Refining an antibody Fv against a plant ACT-like domain

The target, a rosid bHLH transcription factor ACT-like domain-containing protein, or possibly one domain of it: MKEEESVGASASCNSSVADVQVKISGSNVIVRVISHKIVGQVSKIITVFERLSFEVLHLNISSMEDTVLYQFVVKIGLECQLSLEELAVGVQQTFCDQKMLTSTG

The starting antibody: VH: QVQLQESGAELMKPGASVKLSCKTSGYTFTNFNMEWLKQRPGHGLEWVGEIIIVLNVPKYNEKFKGRATFTADTSSNMAYMQLSSLTTEDSAIYYCARDHDDGVPAMDYWGQGTSVTVSS VL: DIVMTQSPSSLSVSAGEKVTLSCKSSQSLLNSYTGNNYLAWYQQKPGQAPKLLIYGASTRASGVPDRFTGSGSGTDFTLTISSVQAEDLAVYYCQNTNPRLSTFGAGTKLELK

The predicted pose of the binder on its target:
């Protein structure tokens, strides 16, 4: 398993928006997200975990100026086949701005 | 503009399998999840499940697990649902719908529906 | 599973009247981390696919007229149509939008007299 999944995932999103790191911690996973403040962003991230049937055990949100650090402790399901890199991509994707587009541009 | 175009009506026999398609346009396919729904006359709407497109991870309502299979082709912006071991209770209109995934789930765009009729 | 109970099952009203539709869930739909209710309302006109009206219990979707108002939290939710118009003839569904397992109410059929 890869030691650090700070991939700067670019599947559909600019990595300059958020830095996502995912690490194994015993039987859990720690997901750290560093980004600028975005209204409603924590809800988007939690929804990804909920869709994957993960349980958020702990969430710490720290901010300084215009930067926010989210730290999730997440219990993953035994049936989960995602790599840590893929999980980071899923979280990174929540920062994509496509969902705010108007109907024609 | 966002569009979801579903495949045409299907006439099927019990025990067969059907594969329904949902062609999307007007948005970035991998930025959203795809939901599948069933509607029988007199039974309202029933959630069949969803697929997380960017991760290629399906999730099924337990009532359909083992019979429903969701797939997606990101090169063609197509989502698919295959339903096996058909019975007359599977006769319904099936919808694909986009989940806006805005931290509060909801289906903001729907296909026109595909009618599946299962009869002997 | 979370059971969604809608009432009434059908309703016949005159144009211009105020209509209140009820949706109750067997468990709270309030997400304790975000404070968001995982509840949506849909309108389905005859021969058409459902259309999103309200999400998050109270947020109107784009293009939905102001006469549609969603309210409530936790287990009790209401869709109010302040002045019913002829084009509002439809079945209205509420949905538990929890990504773990989504369920729908049986619908309320709105008819004009």

Binder residues carry H: or L: for the heavy or light chain, target residues have no prefix, and each chain is numbered sequentially. At the outset, acidic heavy-chain residues surround R51 on a target helix, while CDR-H2 covers the hydrophobic L52 and L82. The light chain meets S43, I46 and E50, along with V56 and L59 on a strand.

Every contact and outcome here reflects how a structure prediction sees the interface, and none comes from an experiment. Each design is made from, and compared with, the best so far, called the incumbent.

Problem: What do H:N33T and H:E35D do together?

Solution: They make a far better predicted binder, which becomes the incumbent. Threonine rests against R51 as asparagine did. The shorter aspartate gives up its salt bridge to R51, and H:G103 loses its backbone hydrogen bond to T47. The branched threonine may fit better beside the arginine, but the contacts do not explain so large a gain.

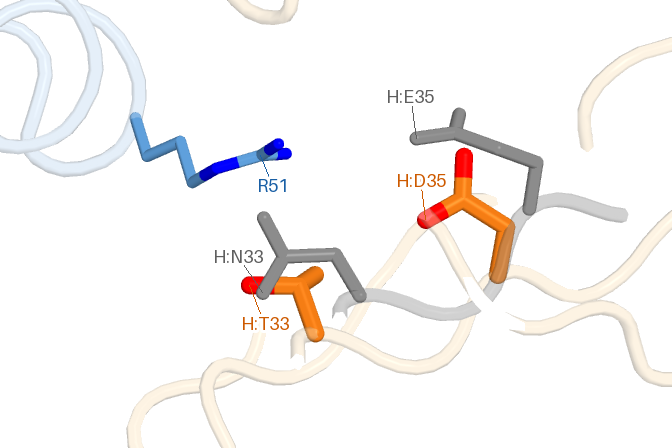
H:N33T and H:E35D near R51, with old side chains gray, new ones orange and target residues blue. Dashes in these pictures mark polar contacts in a single prediction; some don't hold up in repeat predictions, and the text doesn't count them.

Problem: How does a design with L:N31T and L:Y33P fare?

Solution: It ranks about the same, and the incumbent stays. L:T31 drops the hydrogen bond to E50. Proline keeps the tyrosine's contact with I46, but loses its packing against V56 and L59 and its bond to the V56 backbone. These strand contacts appear dispensable here.

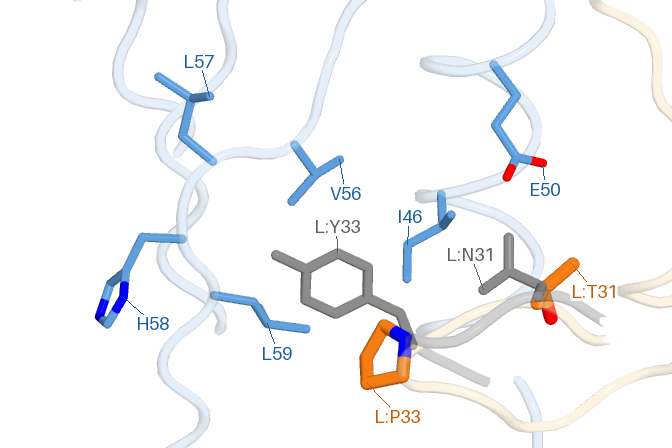
L:Y33P and L:N31T with I46, E50, V56 and L59.

Problem: What follows from H:D35E, H:D102G and L:N31Q?

Solution: Predicted affinity is higher, and all three replacements pass into the new incumbent. The restored glutamate reaches R51 again, and the H:G103 bond to T47 returns. H:G102 grazes K44, where aspartate had no lasting contact, and L:Q31 preserves the hydrogen bond to E50. The recovered salt bridge is a plausible contributor, though its effect is not isolated.

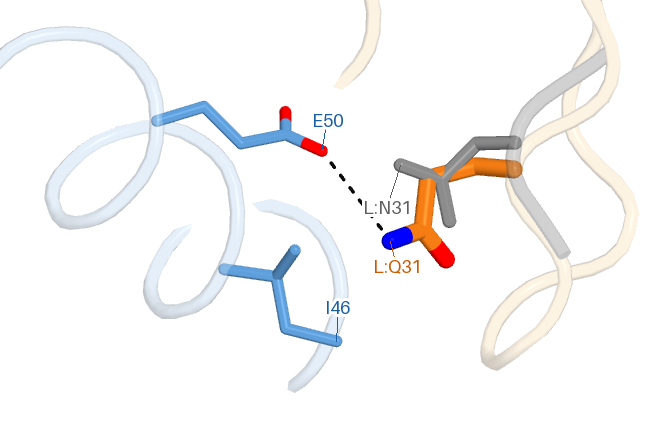
L:N31Q beside I46 and E50.

Problem: Do L:S32K and L:L101S change the prediction?

Solution: The ranking is essentially unchanged, so neither is kept. Neither position holds a contact with the target before or after, which probably explains why the changes in charge and size matter little.

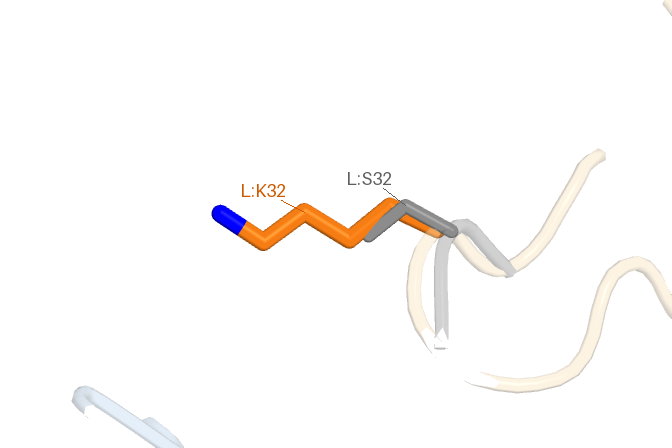
L:S32K, with no target residue near enough to draw.

Problem: What about H:T30S with H:R98P?

Solution: The design comes out level, leaving the incumbent in place. Position H:30 goes from a backbone hydrogen bond with Q93 to a faint touch. H:P98 lies against M100, which the arginine did not engage, and H:V2, H:Y27 and H:Y109 join it, while H:P105 leaves T47. The gains and losses may cancel.

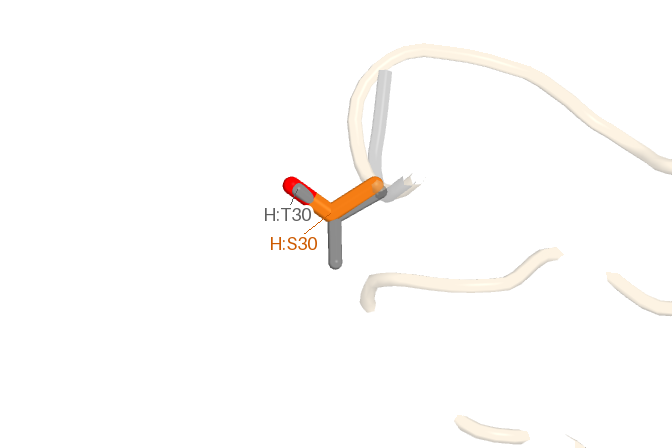
H:T30S, with no target residue in drawing range.

Problem: Where do H:N31I and H:G102Q place the design?

Solution: Predicted affinity is about the same, and the pair is set aside. Isoleucine trades a backbone hydrogen bond to Q93 for packing against C96 and K99, apparently an even exchange. Glutamine brushes M100 where glycine brushed K44.

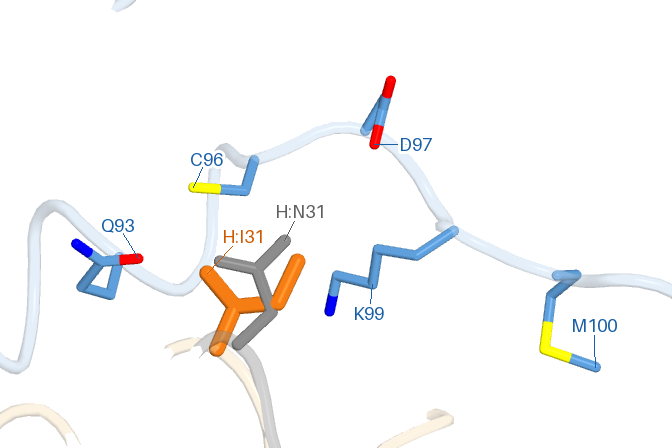
H:N31I among Q93, C96 and K99.

Problem: What is the effect of H:F32Y, H:T33D and H:H100N?

Solution: This is a poorer predicted binder and is dropped. H:D33 stays against R51 and adds a salt bridge, but H:Y32 loses light contacts with Q93 and Q98, and H:N100 loses one with L101. R51 already pairs with H:E35, H:E50 and H:D99, so another carboxylate may cost more in repulsion and lost hydration than it returns.

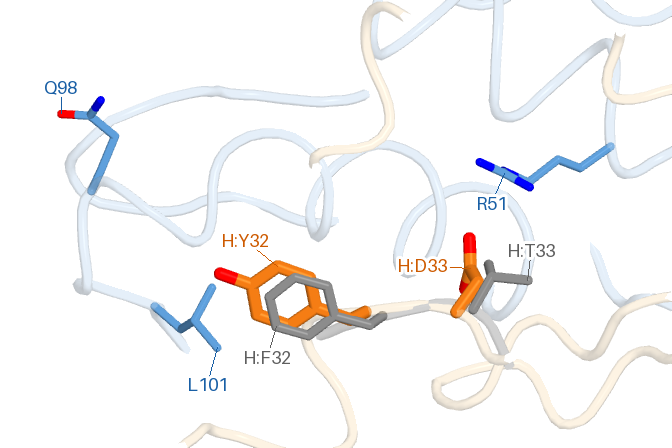
H:F32Y and H:T33D with R51, Q98 and L101.

Problem: How do H:N31S and L:P99F compare with the incumbent?

Solution: They come out behind in the prediction. Serine loses the backbone bond to Q93, only skimming it and C96. Phenylalanine adds T47 to the proline's contacts with E50 and R51, yet H:P105 leaves T47, H:K59 stops packing against R51, and L:R100 loses its bond to the F54 backbone. The bulky ring may displace its neighbours.

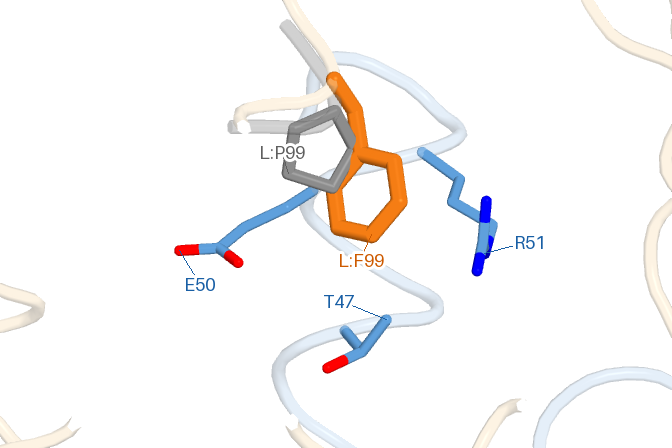
L:P99F beside T47, E50 and R51.

Problem: What happens with H:T33D, L:T34Y and L:G35D?

Solution: The design ranks far lower and is discarded. H:D33 again pairs with R51, but H:E35 loses its own salt bridge, suggesting that the acids compete. L:Y34 gives up the threonine's contact with S43, and L:D35 newly grazes V42 and S43. Packing of H:V57 against L52 and H:K59 against R51 also disappears. New hydrogen bonds from H:K59 to S53 and L:Q31 to S43 evidently fail to compensate.

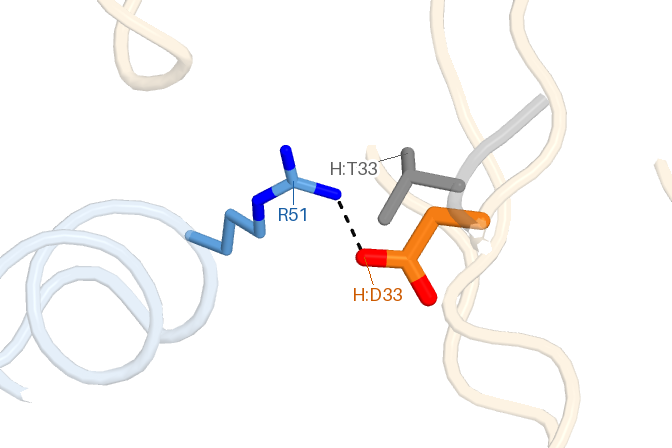
H:T33D next to R51.

Problem: What do H:L55G and L:T34V bring?

Solution: They are predicted to diminish binding greatly, so the incumbent stands. Leucine covered L52, L82, E86 and G90, and glycine holds none of them. Valine meets V42 in place of S43. The pose shifts, H:I52 and H:V57 both leave L52, and H:K59 swaps its bond to the E50 backbone for one to S53, while L:Q31 bonds to S43. Emptying the hydrophobic patch is a likely cause, although L:T34V may contribute.

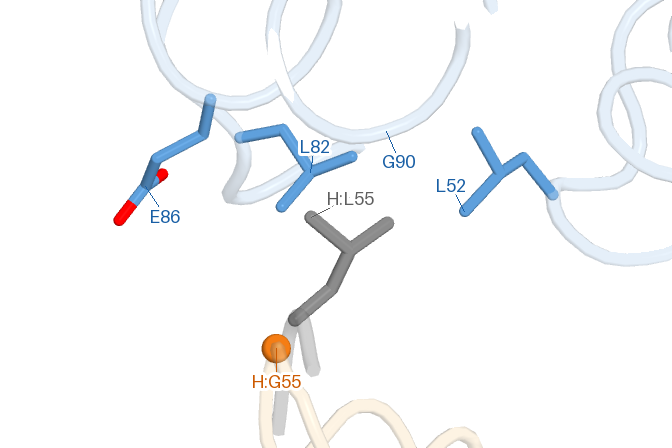
H:L55G with L52, L82, E86 and G90.

Problem: How does the combination of H:T30K, H:D99Y and H:D101M rank?

Solution: Its predicted affinity is much lower, and nothing is kept. Tyrosine still lies against R51 but cannot replace the aspartate's salt bridge. H:K30 loses the backbone bond to Q93, and the faint contacts of position H:101 move from K44 and Q98 to R51. The H:G103 bond to T47 and H:K59 packing against R51 also go. Lost charge pairing with the arginine probably accounts for part of the fall.

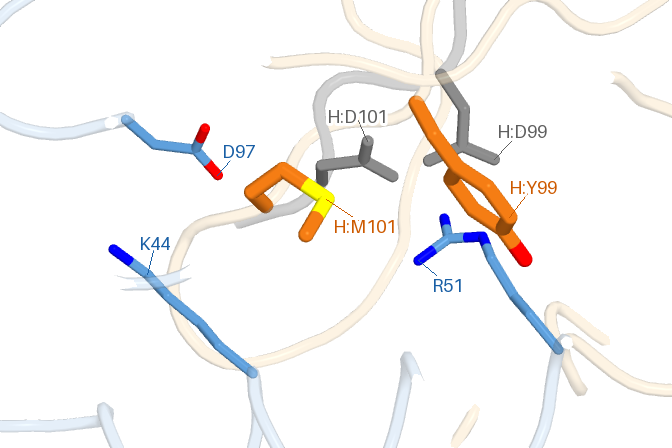
H:D101M and H:D99Y near K44, R51 and D97.

Problem: What if H:D101I is paired with L:P99V?

Solution: The pair ranks lower and is not adopted. Valine retains the proline's contacts with E50 and R51. Where aspartate hardly met the target, isoleucine settles against V48 and Q93, and both it and H:H100 form backbone hydrogen bonds to R51. However, packing is lost between H:V57 and L52, H:D99 and R51, and H:P105 and T47. CDR-H3 may be rearranging at the expense of the existing fit.

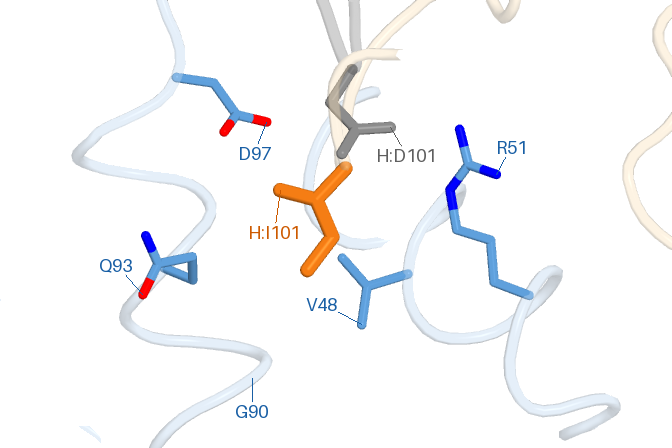
H:D101I with V48, R51 and Q93, the old binder laid onto the new pose.

Problem: What comes of H:K59Y, H:D108N and L:Y33L?

Solution: The result is a far poorer predicted binder, and the incumbent remains. Lysine bonded to the backbone of E50 and R51, whereas tyrosine merely brushes S53. H:N108 loses a slight contact with L101, and L:L33 keeps I46 and V56 but not L59. The pose shifts, taking H:V57 off L52 and giving L:R100 bonds to E50 and S53. Since an earlier design tolerated losing L:Y33, suspicion falls on removing the lysine, whose amino group suits backbone carbonyls.

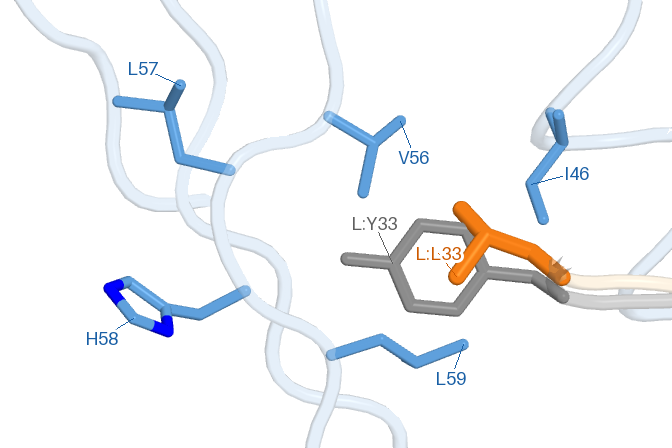
L:Y33L beside I46, V56 and L59.

Problem: How do H:L55Y and L:P99E perform?

Solution: They come out far behind in the prediction and are dropped. The leucine sat on the L52 and L82 patch and the proline against E50 and R51, but the new complex is too uncertain for its contacts to be read. Tyrosine could be too large for the patch, and glutamate could repel E50, though both ideas are conjecture.

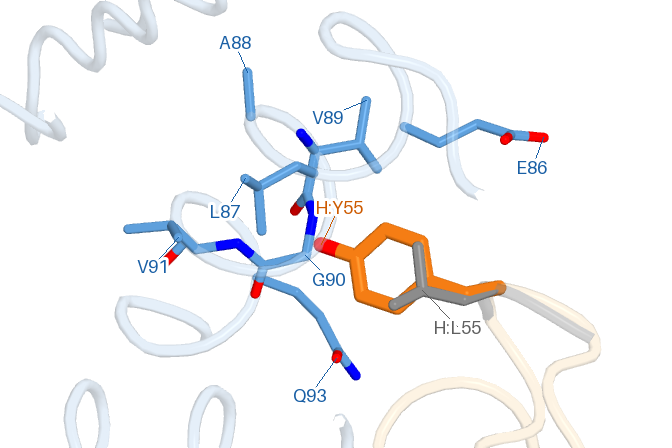
H:L55Y near E86, G90 and Q93, the variant laid onto the earlier design's pose.

Problem: What results from H:D101M, H:P105S and L:N36Q?

Solution: Predicted affinity is lower, so the incumbent is retained. Methionine reaches V48, G90 and Q93, with backbone bonds to R51 like those in the isoleucine design, and H:D99 again stops packing against R51. Serine loses the proline's contact with T47, while glutamine preserves the hydrogen bond to S43. Removing proline may loosen the loop, and the extra hydrophobic contact brings no net benefit.

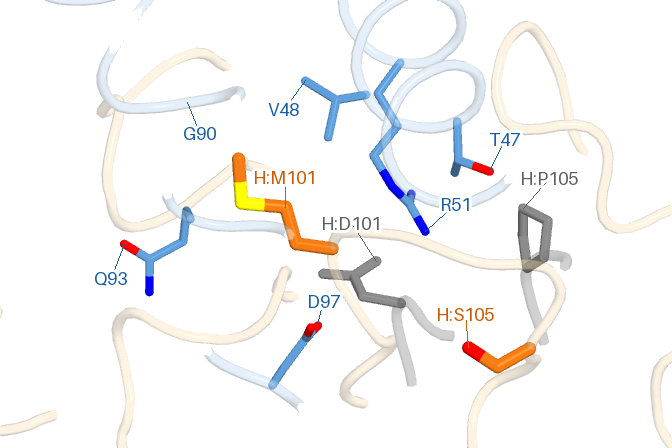
H:D101M and H:P105S with T47, V48, R51, G90 and Q93.

Problem: Where does a design with H:T28V and H:T33V land?

Solution: It ranks about level with the incumbent, which stays. H:V28 exchanges a faint touch on M100 for packing against L101. H:V33 rests on R51 as threonine did, although H:D99 no longer packs there. Valine shares threonine's branched shape, which suggests that the hydroxyl at H:33 is not essential.

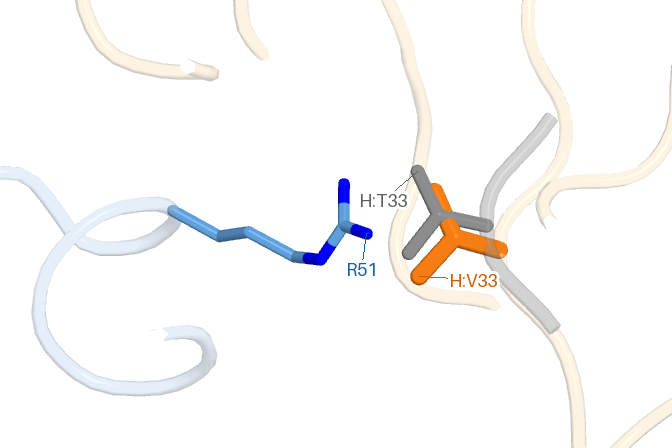
H:T33V beside R51.

Problem: What do H:T30I, H:N31G and H:D101Q do?

Solution: Predicted binding hardly moves, and they are not carried forward. Positions H:30 and H:31 both lose their backbone bonds to Q93, H:Q101 only skims K44 and Q93, and H:D99 loses its packing against R51. The bonds to Q93 therefore seem to contribute little.

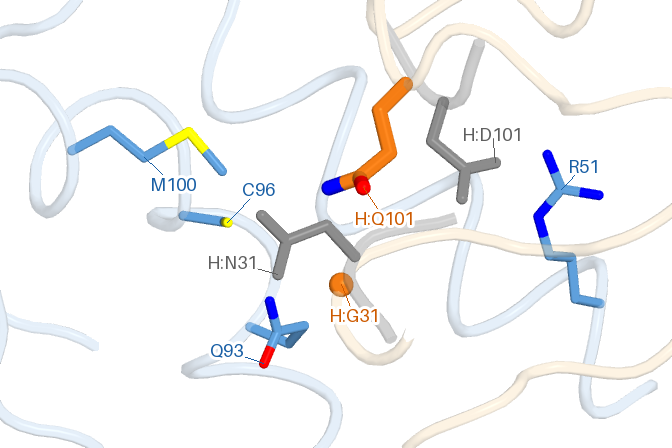
H:D101Q and H:N31G with R51, Q93, C96 and M100.

Problem: How does the prediction respond to H:F32G, H:G103H and H:P105V?

Solution: The design ranks lower and is set aside. H:G32 keeps only a slight touch on Q93. Histidine meets G40 but forfeits the glycine's backbone bond to T47, and valine only grazes T47 and R51. H:K59 also loses its bond to the E50 backbone, and H:D99 its packing against R51. Glycine and proline may together give CDR-H3 a shape that suits T47.

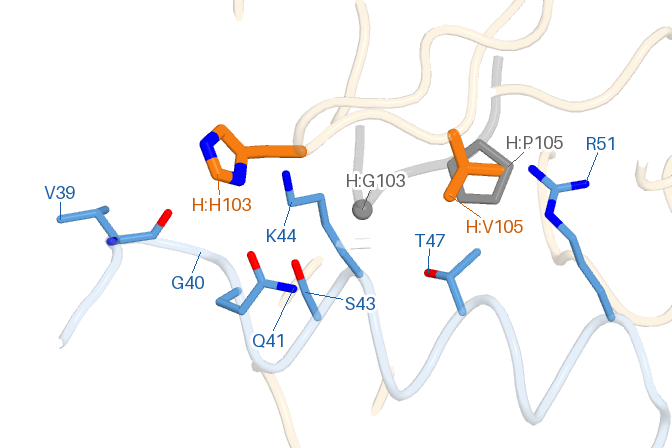
H:G103H and H:P105V near G40, K44, T47 and R51.

The best design overall carries H:N33T, H:D102G and L:N31Q, with H:E35 restored. It ranks far higher than the start, and its interface is predicted with confidence.

Its sequence: VH: QVQLQESGAELMKPGASVKLSCKTSGYTFTNFTMEWLKQRPGHGLEWVGEIIIVLNVPKYNEKFKGRATFTADTSSNMAYMQLSSLTTEDSAIYYCARDHDGGVPAMDYWGQGTSVTVSS VL: DIVMTQSPSSLSVSAGEKVTLSCKSSQSLLQSYTGNNYLAWYQQKPGQAPKLLIYGASTRASGVPDRFTGSGSGTDFTLTISSVQAEDLAVYYCQNTNPRLSTFGAGTKLELK

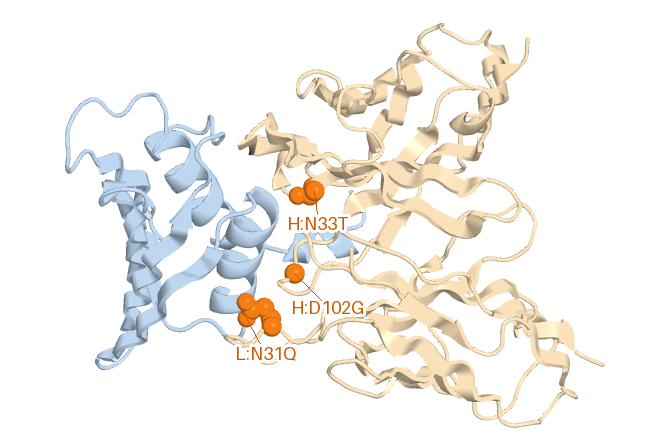
The whole final complex, with the target pale blue, the binder pale orange and side chains that differ from the start as orange spheres.

The predictions favor a binder built around R51, with acids at H:35, H:50 and H:99 and a small, neutral, branched side chain, threonine or valine, at H:33. They also favor aliphatic residues at H:52, H:55 and H:57 over the L52 and L82 patch, and lysine at H:59 for the backbone of E50 and R51. The best design meets T47 with H:G103 and H:P105, and E50 with the compact L:P99 and the hydrogen-bond donors L:Q31 and L:Y38. Contacts near Q93 and M100, and those along the strand, look more open to change.

The predictions disfavor designs that add another acid at H:33, put tyrosine at H:59 or H:99, strip or enlarge the side chain at H:55, replace the prolines at H:105 or L:99, or make H:101 hydrophobic. Because the replacements came in groups, each of these preferences is an inference. Across them, new contacts seldom make up for disturbing the fit around R51 and L52.